The binder covers a mostly helical surface on a phage-related protein from Gammaproteobacteria, where aromatic and aliphatic side chains lie among polar and charged ones. All structures and binding effects described here are computed predictions, and none has been measured.

Target sequence: MKRIIWLGSSYDELLEFSKQAKQVAGYNLDRVQRGLEPADWKPMASIGKGVKEIRIHVENEYRVIYAAQFADGIYILHAFIKKTQKTSQKDLELAKKRFKEIAQYKSEV

Starting minibinder, 91 residues: MYKAVEITAESDEPLDEQTAKDEIKDALSKKVKSYISAGRKVDGNTYSAIILADDEKDAKKIVDIFKKKFPKVDAEISDAPVNPLLEEDEQ

Co-folded model of the target and the binder:
């Protein structure tokens, strides 16, 4: 199974999810670690090549943005509640920033 | 401890996505006290779903619901893997 690599504050962001949202997130991340796709996801090519978004539909609309195309692990970029039909620019820019940081992280490990 | 129910259900005719999803949601809400949808997909004749249940009894009710609504159902119930995001529940 691939390991999970939490960029920036992404682990703390996910820990703030409700219990139901964490149940779904953990289940889907385990699938991704086994080389499978999440149960409900979409591509996020605007953030970067191979970037995907796990969609979680419980009491709120939760999102987990990740990249799994790297051999060394699954990079979690950002976890948040989608408050409108449109993902906020702030959330997109944070995920883009963290995506760019993957190359730097890998060179330091 | 919770269970993961993985279902692939086949209809004899193509499914209307919204109708099929609404009918399953209604049946689950009436018969299962607690469940969480981890995802679902309708593609042609096929309804695929992953549903998390509190225990095996509820997981079996979920499988039963699909078996009553579809002529062909492939279902697997398993223990959900350890979820480190929920480890605080054991303190």
């Amino acid at each position: 199974m691939k390991r999970i690599i939490w960029l920036g504050s992404s682990y703390d962001e996910l820990l703030e999810f409700s219990k139901q949202a964490k149940q779904v997130a953990g289940y889907n991340l385990d699938r991704v670690q086994r080389g499978l796709e999440p149960a409900d996801w979409k591509p996020m090519a605007s953030i970067g090549k191979g970037v995907k978004e796990i969609r979680i539909h419980v009491e709120n609309e939760y999102r987990v943005i990740y990249a799994a195309q790297f051999a060394d692990g699954i990079y979690i970029l950002h976890a948040f509640i989608k408050k409108t039909q449109k993902t906020s620019q702030k959330d997109l820019e944070l995920a883009k920033k963290r995506f760019k940081e993957i190359a730097q992280y890998k060179s330091e490990v | 401890m919770y269970k993961a129910v993985e279902i692939t259900a086949e209809s004899d005719e193509p499914l209307d996505e919204q109708t099929a999803k609404d009918e399953i949601k209604d049946a689950l809400s009436k018969k299962v006290k607690s469940y969480i949808s981890a995802g679902r997909k309708v593609d042609g004749n096929t309804y695929s779903a992953i549903i998390l249940a509190d225990d095996e009894k509820d997981a079996k009710k979920i499988v039963d619901i699909f078996k009553k609504k579809f002529p062909k159902v492939d279902a697997e119930i398993s223990d959900a893997p350890v979820n480190p995001l929920l480890e605080e529940d054991e303190q």

At the outset, the binder's strands lay A4, I50 and L52 against target Y27, while a binder loop carrying P81, N83, L85 and L86 runs along the helical surface. Each variant is built on the best design so far, called the working design, and compared with it.

The first mutation, K21R, replaces a lysine in the binder's first helix that has no lasting contact with the target. With K21R, predicted affinity stays where it was, and lysine is retained. The arginine does not engage the target either. A salt bridge appears between binder E6 and target R31, without a net benefit.

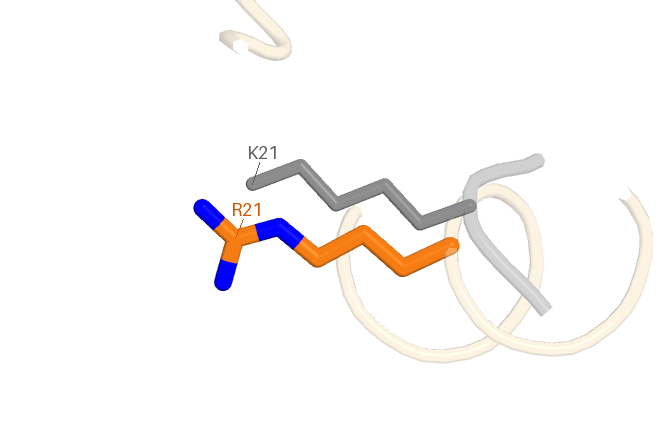
K21R, with the old side chain gray and the new one orange; target residues, blue in these close-ups, are too distant to appear here. Here and below, any dashes link polar atoms that lie close in one sampled model; the text follows the consensus of the predictions, so the two can differ.

In the binder's loop, L85F replaces a leucine resting on target Y11, L14, K22 and A25. Introducing it increases predicted affinity, and the variant becomes the working design. The ring touches target W6, Y11, L14, L15, K22, G26 and L29, so it may fill this largely hydrophobic patch more fully. Changes elsewhere could also contribute: binder E6 pairs with target R31, the backbone of binder A38 hydrogen-bonds to target N28, and binder N83 bonds to the backbone of target Q23.

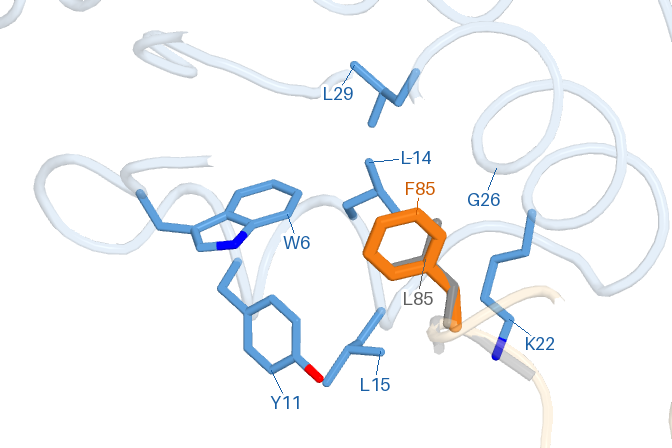
L85F among target W6, Y11, L14, L15, K22, G26 and L29.

On the binder's second strand, I36F replaces an isoleucine that now touches only target Q23. Its predicted affinity comes out behind that of the working design, so isoleucine stays. Phenylalanine reaches target Q20 as well as Q23, but a bulky, rigid ring may fit poorly against this stretch of helix.

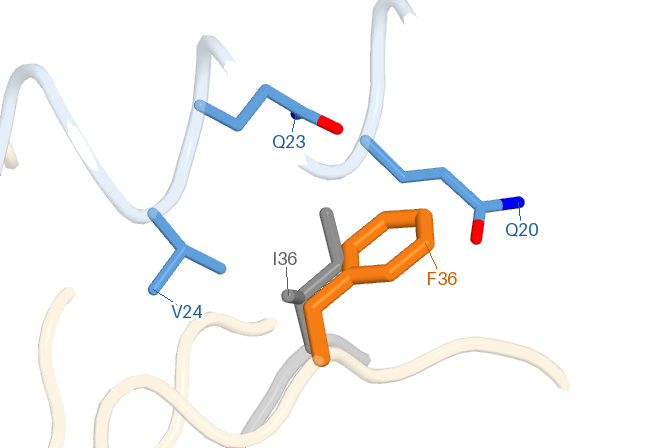
I36F beside target Q20, Q23 and V24.

E90L alters a binder loop glutamate that lies against target K19. If it were made, binding would be expected to suffer, and it is set aside. Leucine finds no stable partner, probably because it lacks the negative charge that favors a position near the lysine.

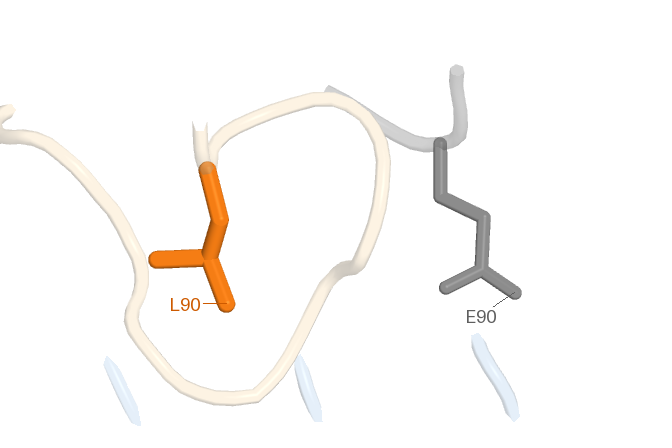
E90L, with the old binder overlaid on the new pose and no target residue near enough to draw.

N83D changes the binder loop asparagine that hydrogen-bonds to the backbone of target K22 and Q23. The modelled complex is far less tight than that of the working design, which stands. The variant cannot be placed reliably on the target, so its contacts are unknown. A likely cause is that asparagine's amide can donate hydrogen bonds to backbone carbonyls, whereas aspartate's carboxylate cannot.

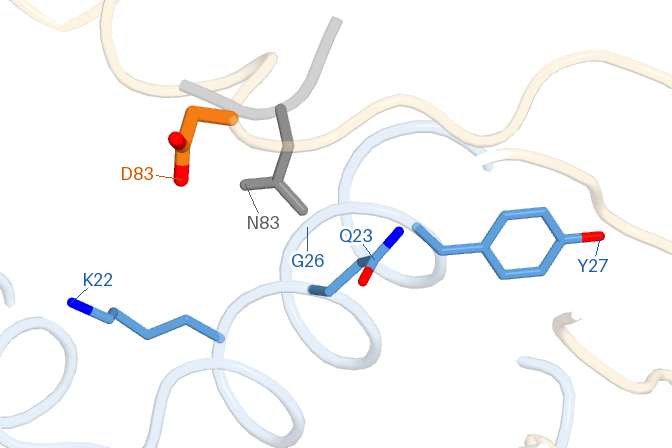
N83D near target K22, Q23, G26 and Y27.

In the same loop, P81R replaces a proline seated on target Y27 and D30. The predicted outcome is a steep decline in binding, and proline is kept. Arginine still touches target D30 but leaves Y27 and brings its positive charge close to target R34. Binder N83 trades its hydrogen bonds for others, and binder A38 loses its bond to target N28. Charge repulsion and the loss of proline's rigidity may both disturb the loop.

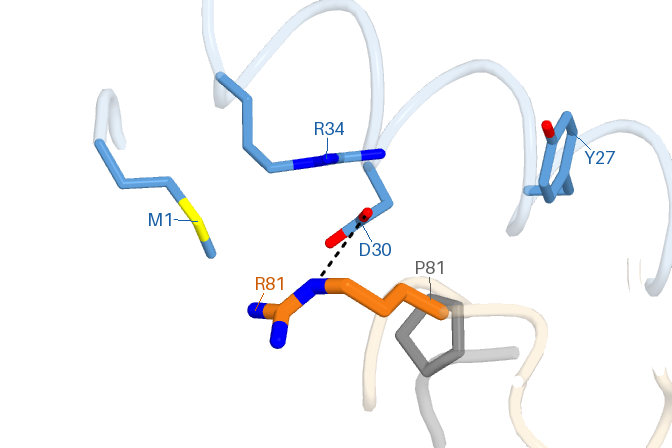
P81R with target M1, Y27, D30 and R34.

I50V shortens a residue on the binder's third strand that contacts target Y27, R31 and A39. With this mutation, predicted affinity rises, and it joins L85F in the working design. Valine keeps target Y27 and A39 while giving up R31. Removing a methyl group may ease crowding beside that arginine, the partner of binder E6.

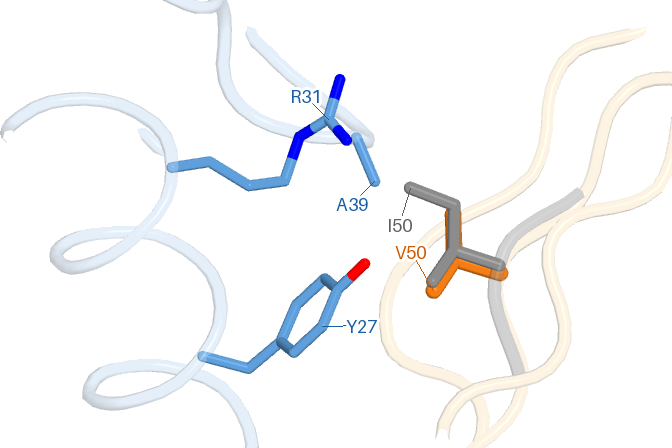
I50V beside target Y27, R31 and A39.

K41Q replaces a lysine on the binder's second strand that makes no persistent target contact. Introducing it leaves predicted affinity unchanged, and it is not adopted. Glutamine meets target A39 and D40 and hydrogen-bonds to the backbone of target W41. These contacts may only repay the cost of stripping water from the polar groups.

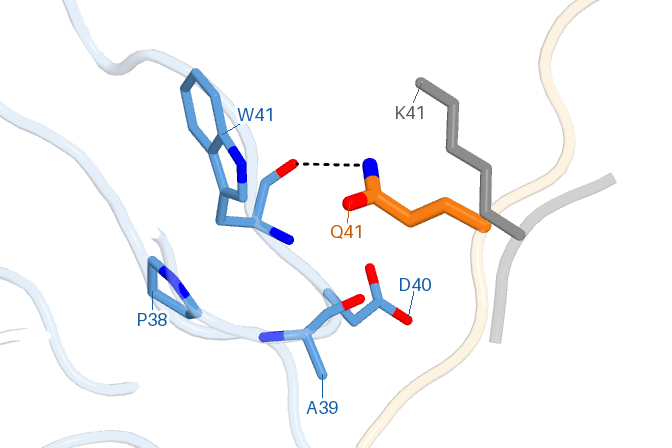
K41Q near target P38, A39, D40 and W41.

Next to it, R40N replaces a binder arginine that grazes target A39 and D40. The variant's computed affinity comes out even with that of the working design, so arginine remains. Asparagine makes the same marginal contact, suggesting that neither side chain contributes much.

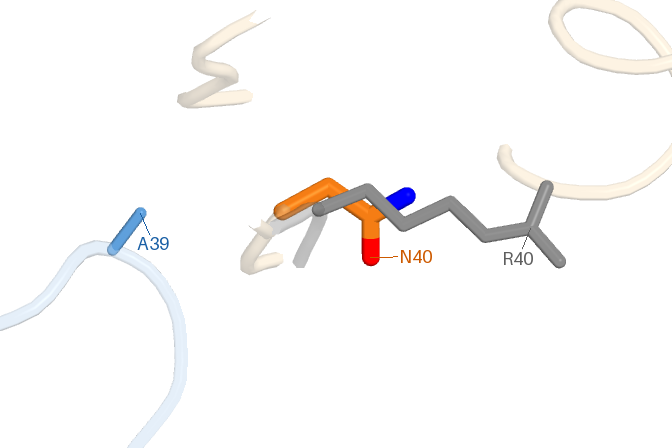
R40N beside target A39.

I36L returns to the binder isoleucine that rests on target Q23. This mutation would be expected to improve binding, and it is carried forward. Leucine spans target Q20, Q23 and V24. Since phenylalanine also reaches Q20 yet fares worse, the advantage probably lies in shape: leucine branches farther from the backbone than isoleucine without the bulk of a ring.

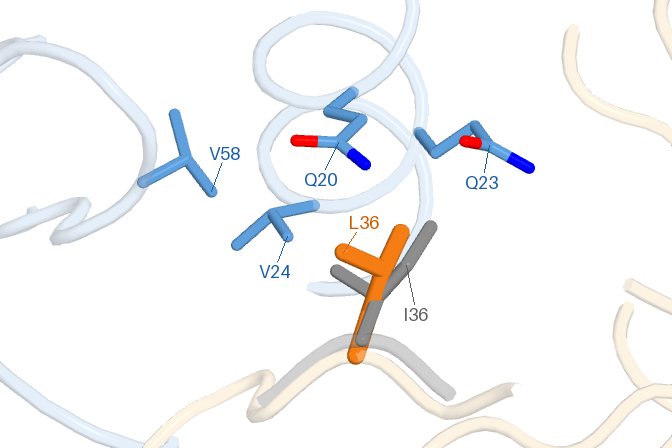
I36L with target Q20, Q23, V24 and V58.

R40N is tried again on the updated working design, where the arginine still only brushes target A39 and D40. The modelled complex is about as tight as before, and the mutation is left out. Asparagine again skims those residues, consistent with a position at the rim of the interface.

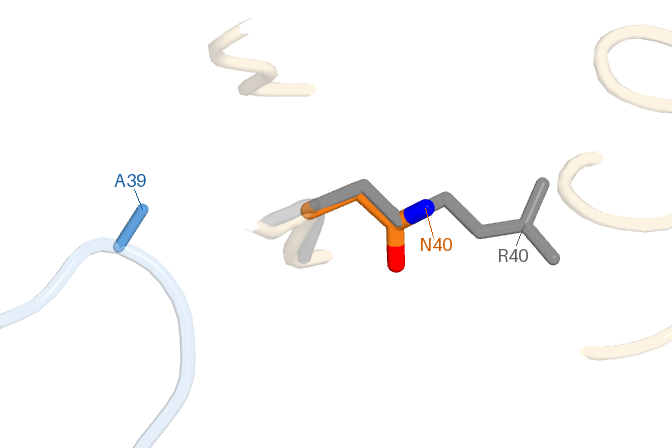
R40N in its repeat trial, near target A39.

E88D shortens a binder loop glutamate that has no regular partner on the target. The predicted outcome is no change in binding, and glutamate stays. Aspartate preserves the charge and likewise remains unengaged, which probably explains the tie.

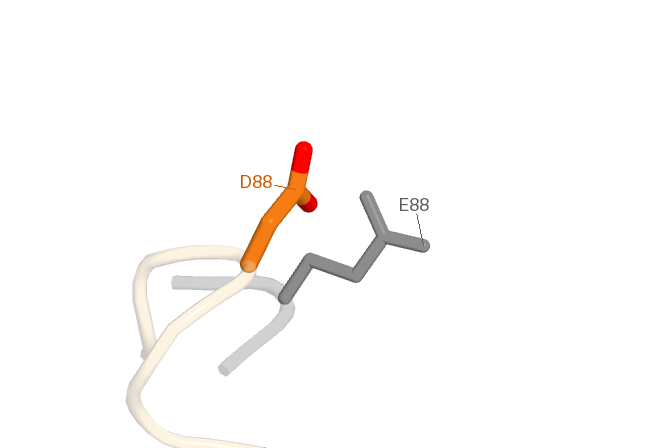
E88D, with no target residue close enough to show.

On the binder's second strand, S37I replaces a serine in glancing contact with target V24. With S37I, predicted affinity rises, and the mutation enters the working design. Isoleucine also barely reaches V24, so the contacts do not explain the gain. One possibility is that a beta-branched residue steadies the strand.

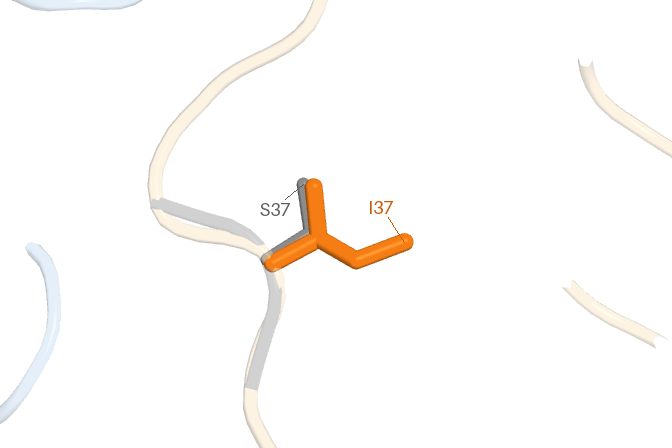
S37I, with no target residue within drawing distance.

Farther along that strand, G39L adds a side chain to a glycine that lightly touches target A39 and D40. Introducing it sharply decreases predicted affinity, and glycine is retained. Leucine makes no lasting contact, and the binder shifts. Binder Y2 and Y35 gain contacts, but binder A4, E6 and L36 lose target Y27, R31 and Q20, respectively. The original arrangement probably has no room for leucine.

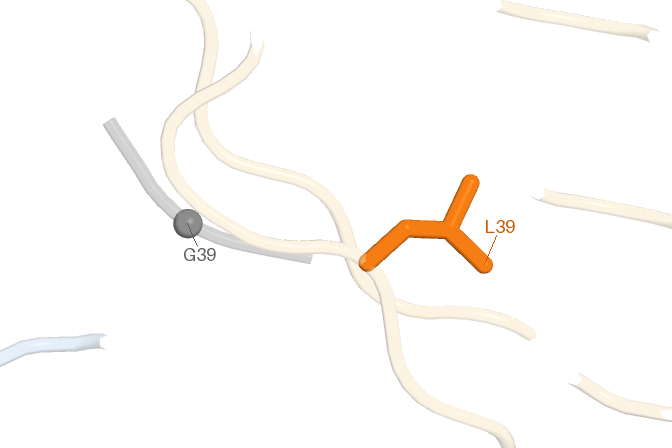
G39L, with the old binder superimposed on the new pose and no target residue near enough to draw.

L86F enlarges a binder loop leucine that sits against target K22 and Q23. Its predicted affinity comes out far behind, and the working design is unchanged. The new ring contacts target L14, L15 and K22. Meanwhile, binder F85 loses its packing against target Y11 and L14, and binder N83 loses its bond to target Q23. The adjacent rings appear to compete for the same patch.

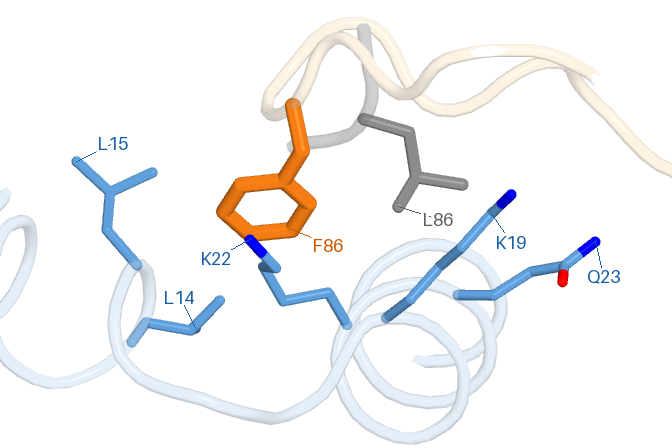
L86F among target L14, L15, K19, K22 and Q23.

N83L places a nonpolar residue where the binder's asparagine bonds to the backbone of target K22 and Q23. If it were made, binding would be expected to weaken greatly, so asparagine stays. Leucine merely rests on target G26, while binder F85 loses target K22 and binder L86 loses target Q23. Like aspartate, leucine has no side-chain hydrogen-bond donor, which points to the amide as the loop's anchor.

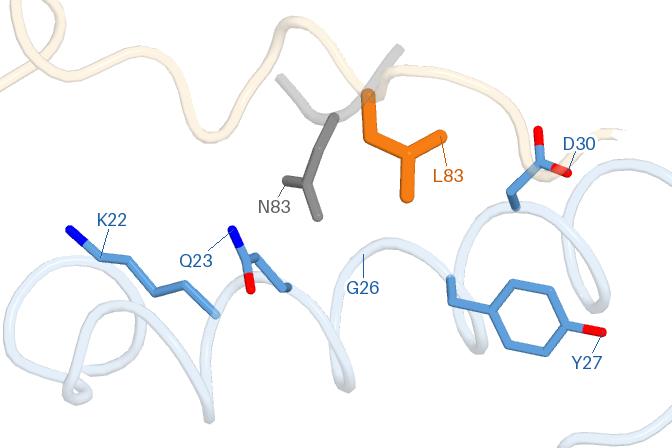
N83L near target K22, Q23, G26, Y27 and D30.

On the binder's first strand, E6K reverses the charge of the glutamate paired with target R31. The modelled complex is much less tight, and the mutation is dropped. Lysine has no sustained target contact. The likely cost is the lost salt bridge, perhaps compounded by repulsion from the arginine.

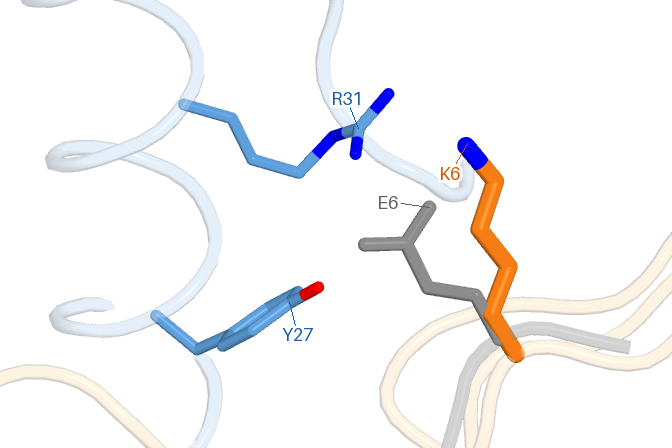
E6K beside target Y27 and R31.

F85L restores the binder's original leucine in place of the ring touching target W6, Y11, L14, L15, K22, G26 and L29. The predicted outcome is no appreciable change in binding, so phenylalanine stays. Leucine contacts target W6, L14, K22 and A25, and binder N83 gains contact with target G26. The ring's earlier advantage seems to depend on the rest of the binder, which has since changed.

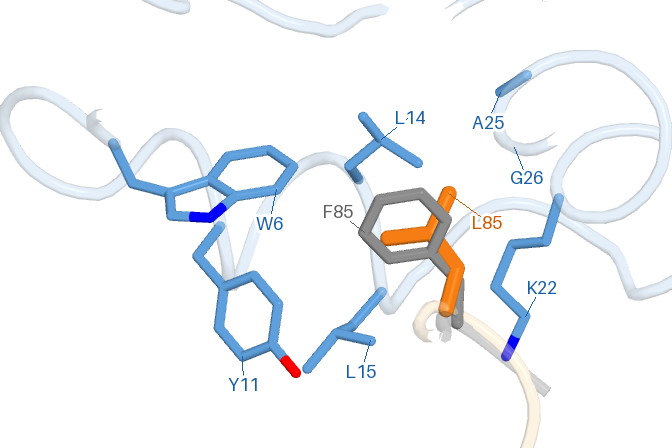
F85L among target W6, Y11, L14, L15, K22, A25 and G26.

E6F substitutes an aromatic ring for the binder glutamate that forms the salt bridge with target R31. With E6F, predicted affinity falls steeply, and glutamate is kept. The ring only grazes target Y27 and R31. Because a neutral replacement fares badly along with a positive one, losing the negative charge is probably costly in itself.

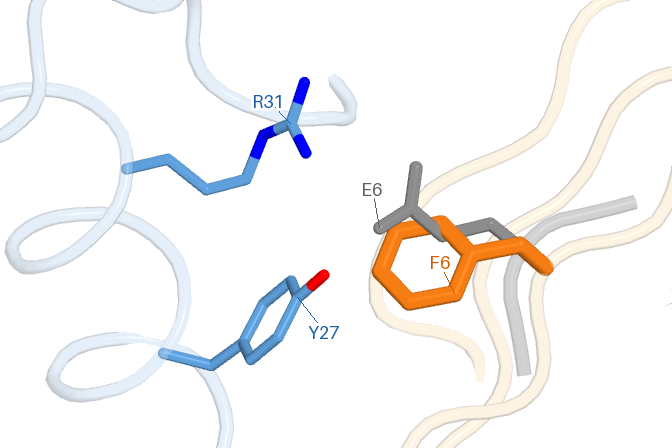
E6F beside target Y27 and R31.

The best design overall is I36L+S37I+I50V+L85F. It is predicted to bind far better than the starting design, and its interface is modelled with confidence.

Final sequence: MYKAVEITAESDEPLDEQTAKDEIKDALSKKVKSYLIAGRKVDGNTYSAVILADDEKDAKKIVDIFKKKFPKVDAEISDAPVNPFLEEDEQ

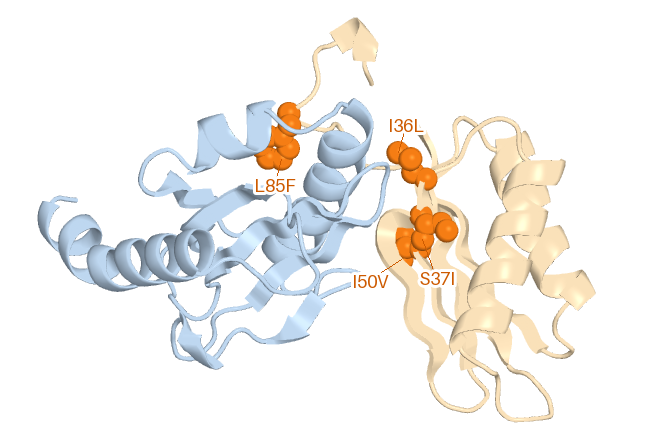
The whole final complex, with the target pale blue, the binder pale orange and the side chains that differ from the start as orange spheres.

Against this target, the predictions favor a binder that combines close nonpolar packing with specific polar anchors. Binder A4, A38, V50, L52 and P81 gather around target Y27, with valine preferred to isoleucine at 50. Leucine at binder position 36 suits target Q20, Q23 and V24, and isoleucine at 37 helps for reasons the contacts leave open. The hydrophobic patch around target W6 and L14 takes phenylalanine at binder position 85, although leucine does about as well in the final context. The polar anchors are glutamate at binder position 6, facing target R31, and asparagine at 83, bonded to the target's backbone, with support from binder E90 beside target K19.

The predictions argue against replacing those polar residues with nonpolar ones or altering their charge. They also disfavor phenylalanine at binder positions 36 and 86, arginine in place of P81, and a bulky residue in place of G39. The substitutions tried at binder positions 21, 40, 41 and 88 make little predicted difference, even where they add contacts.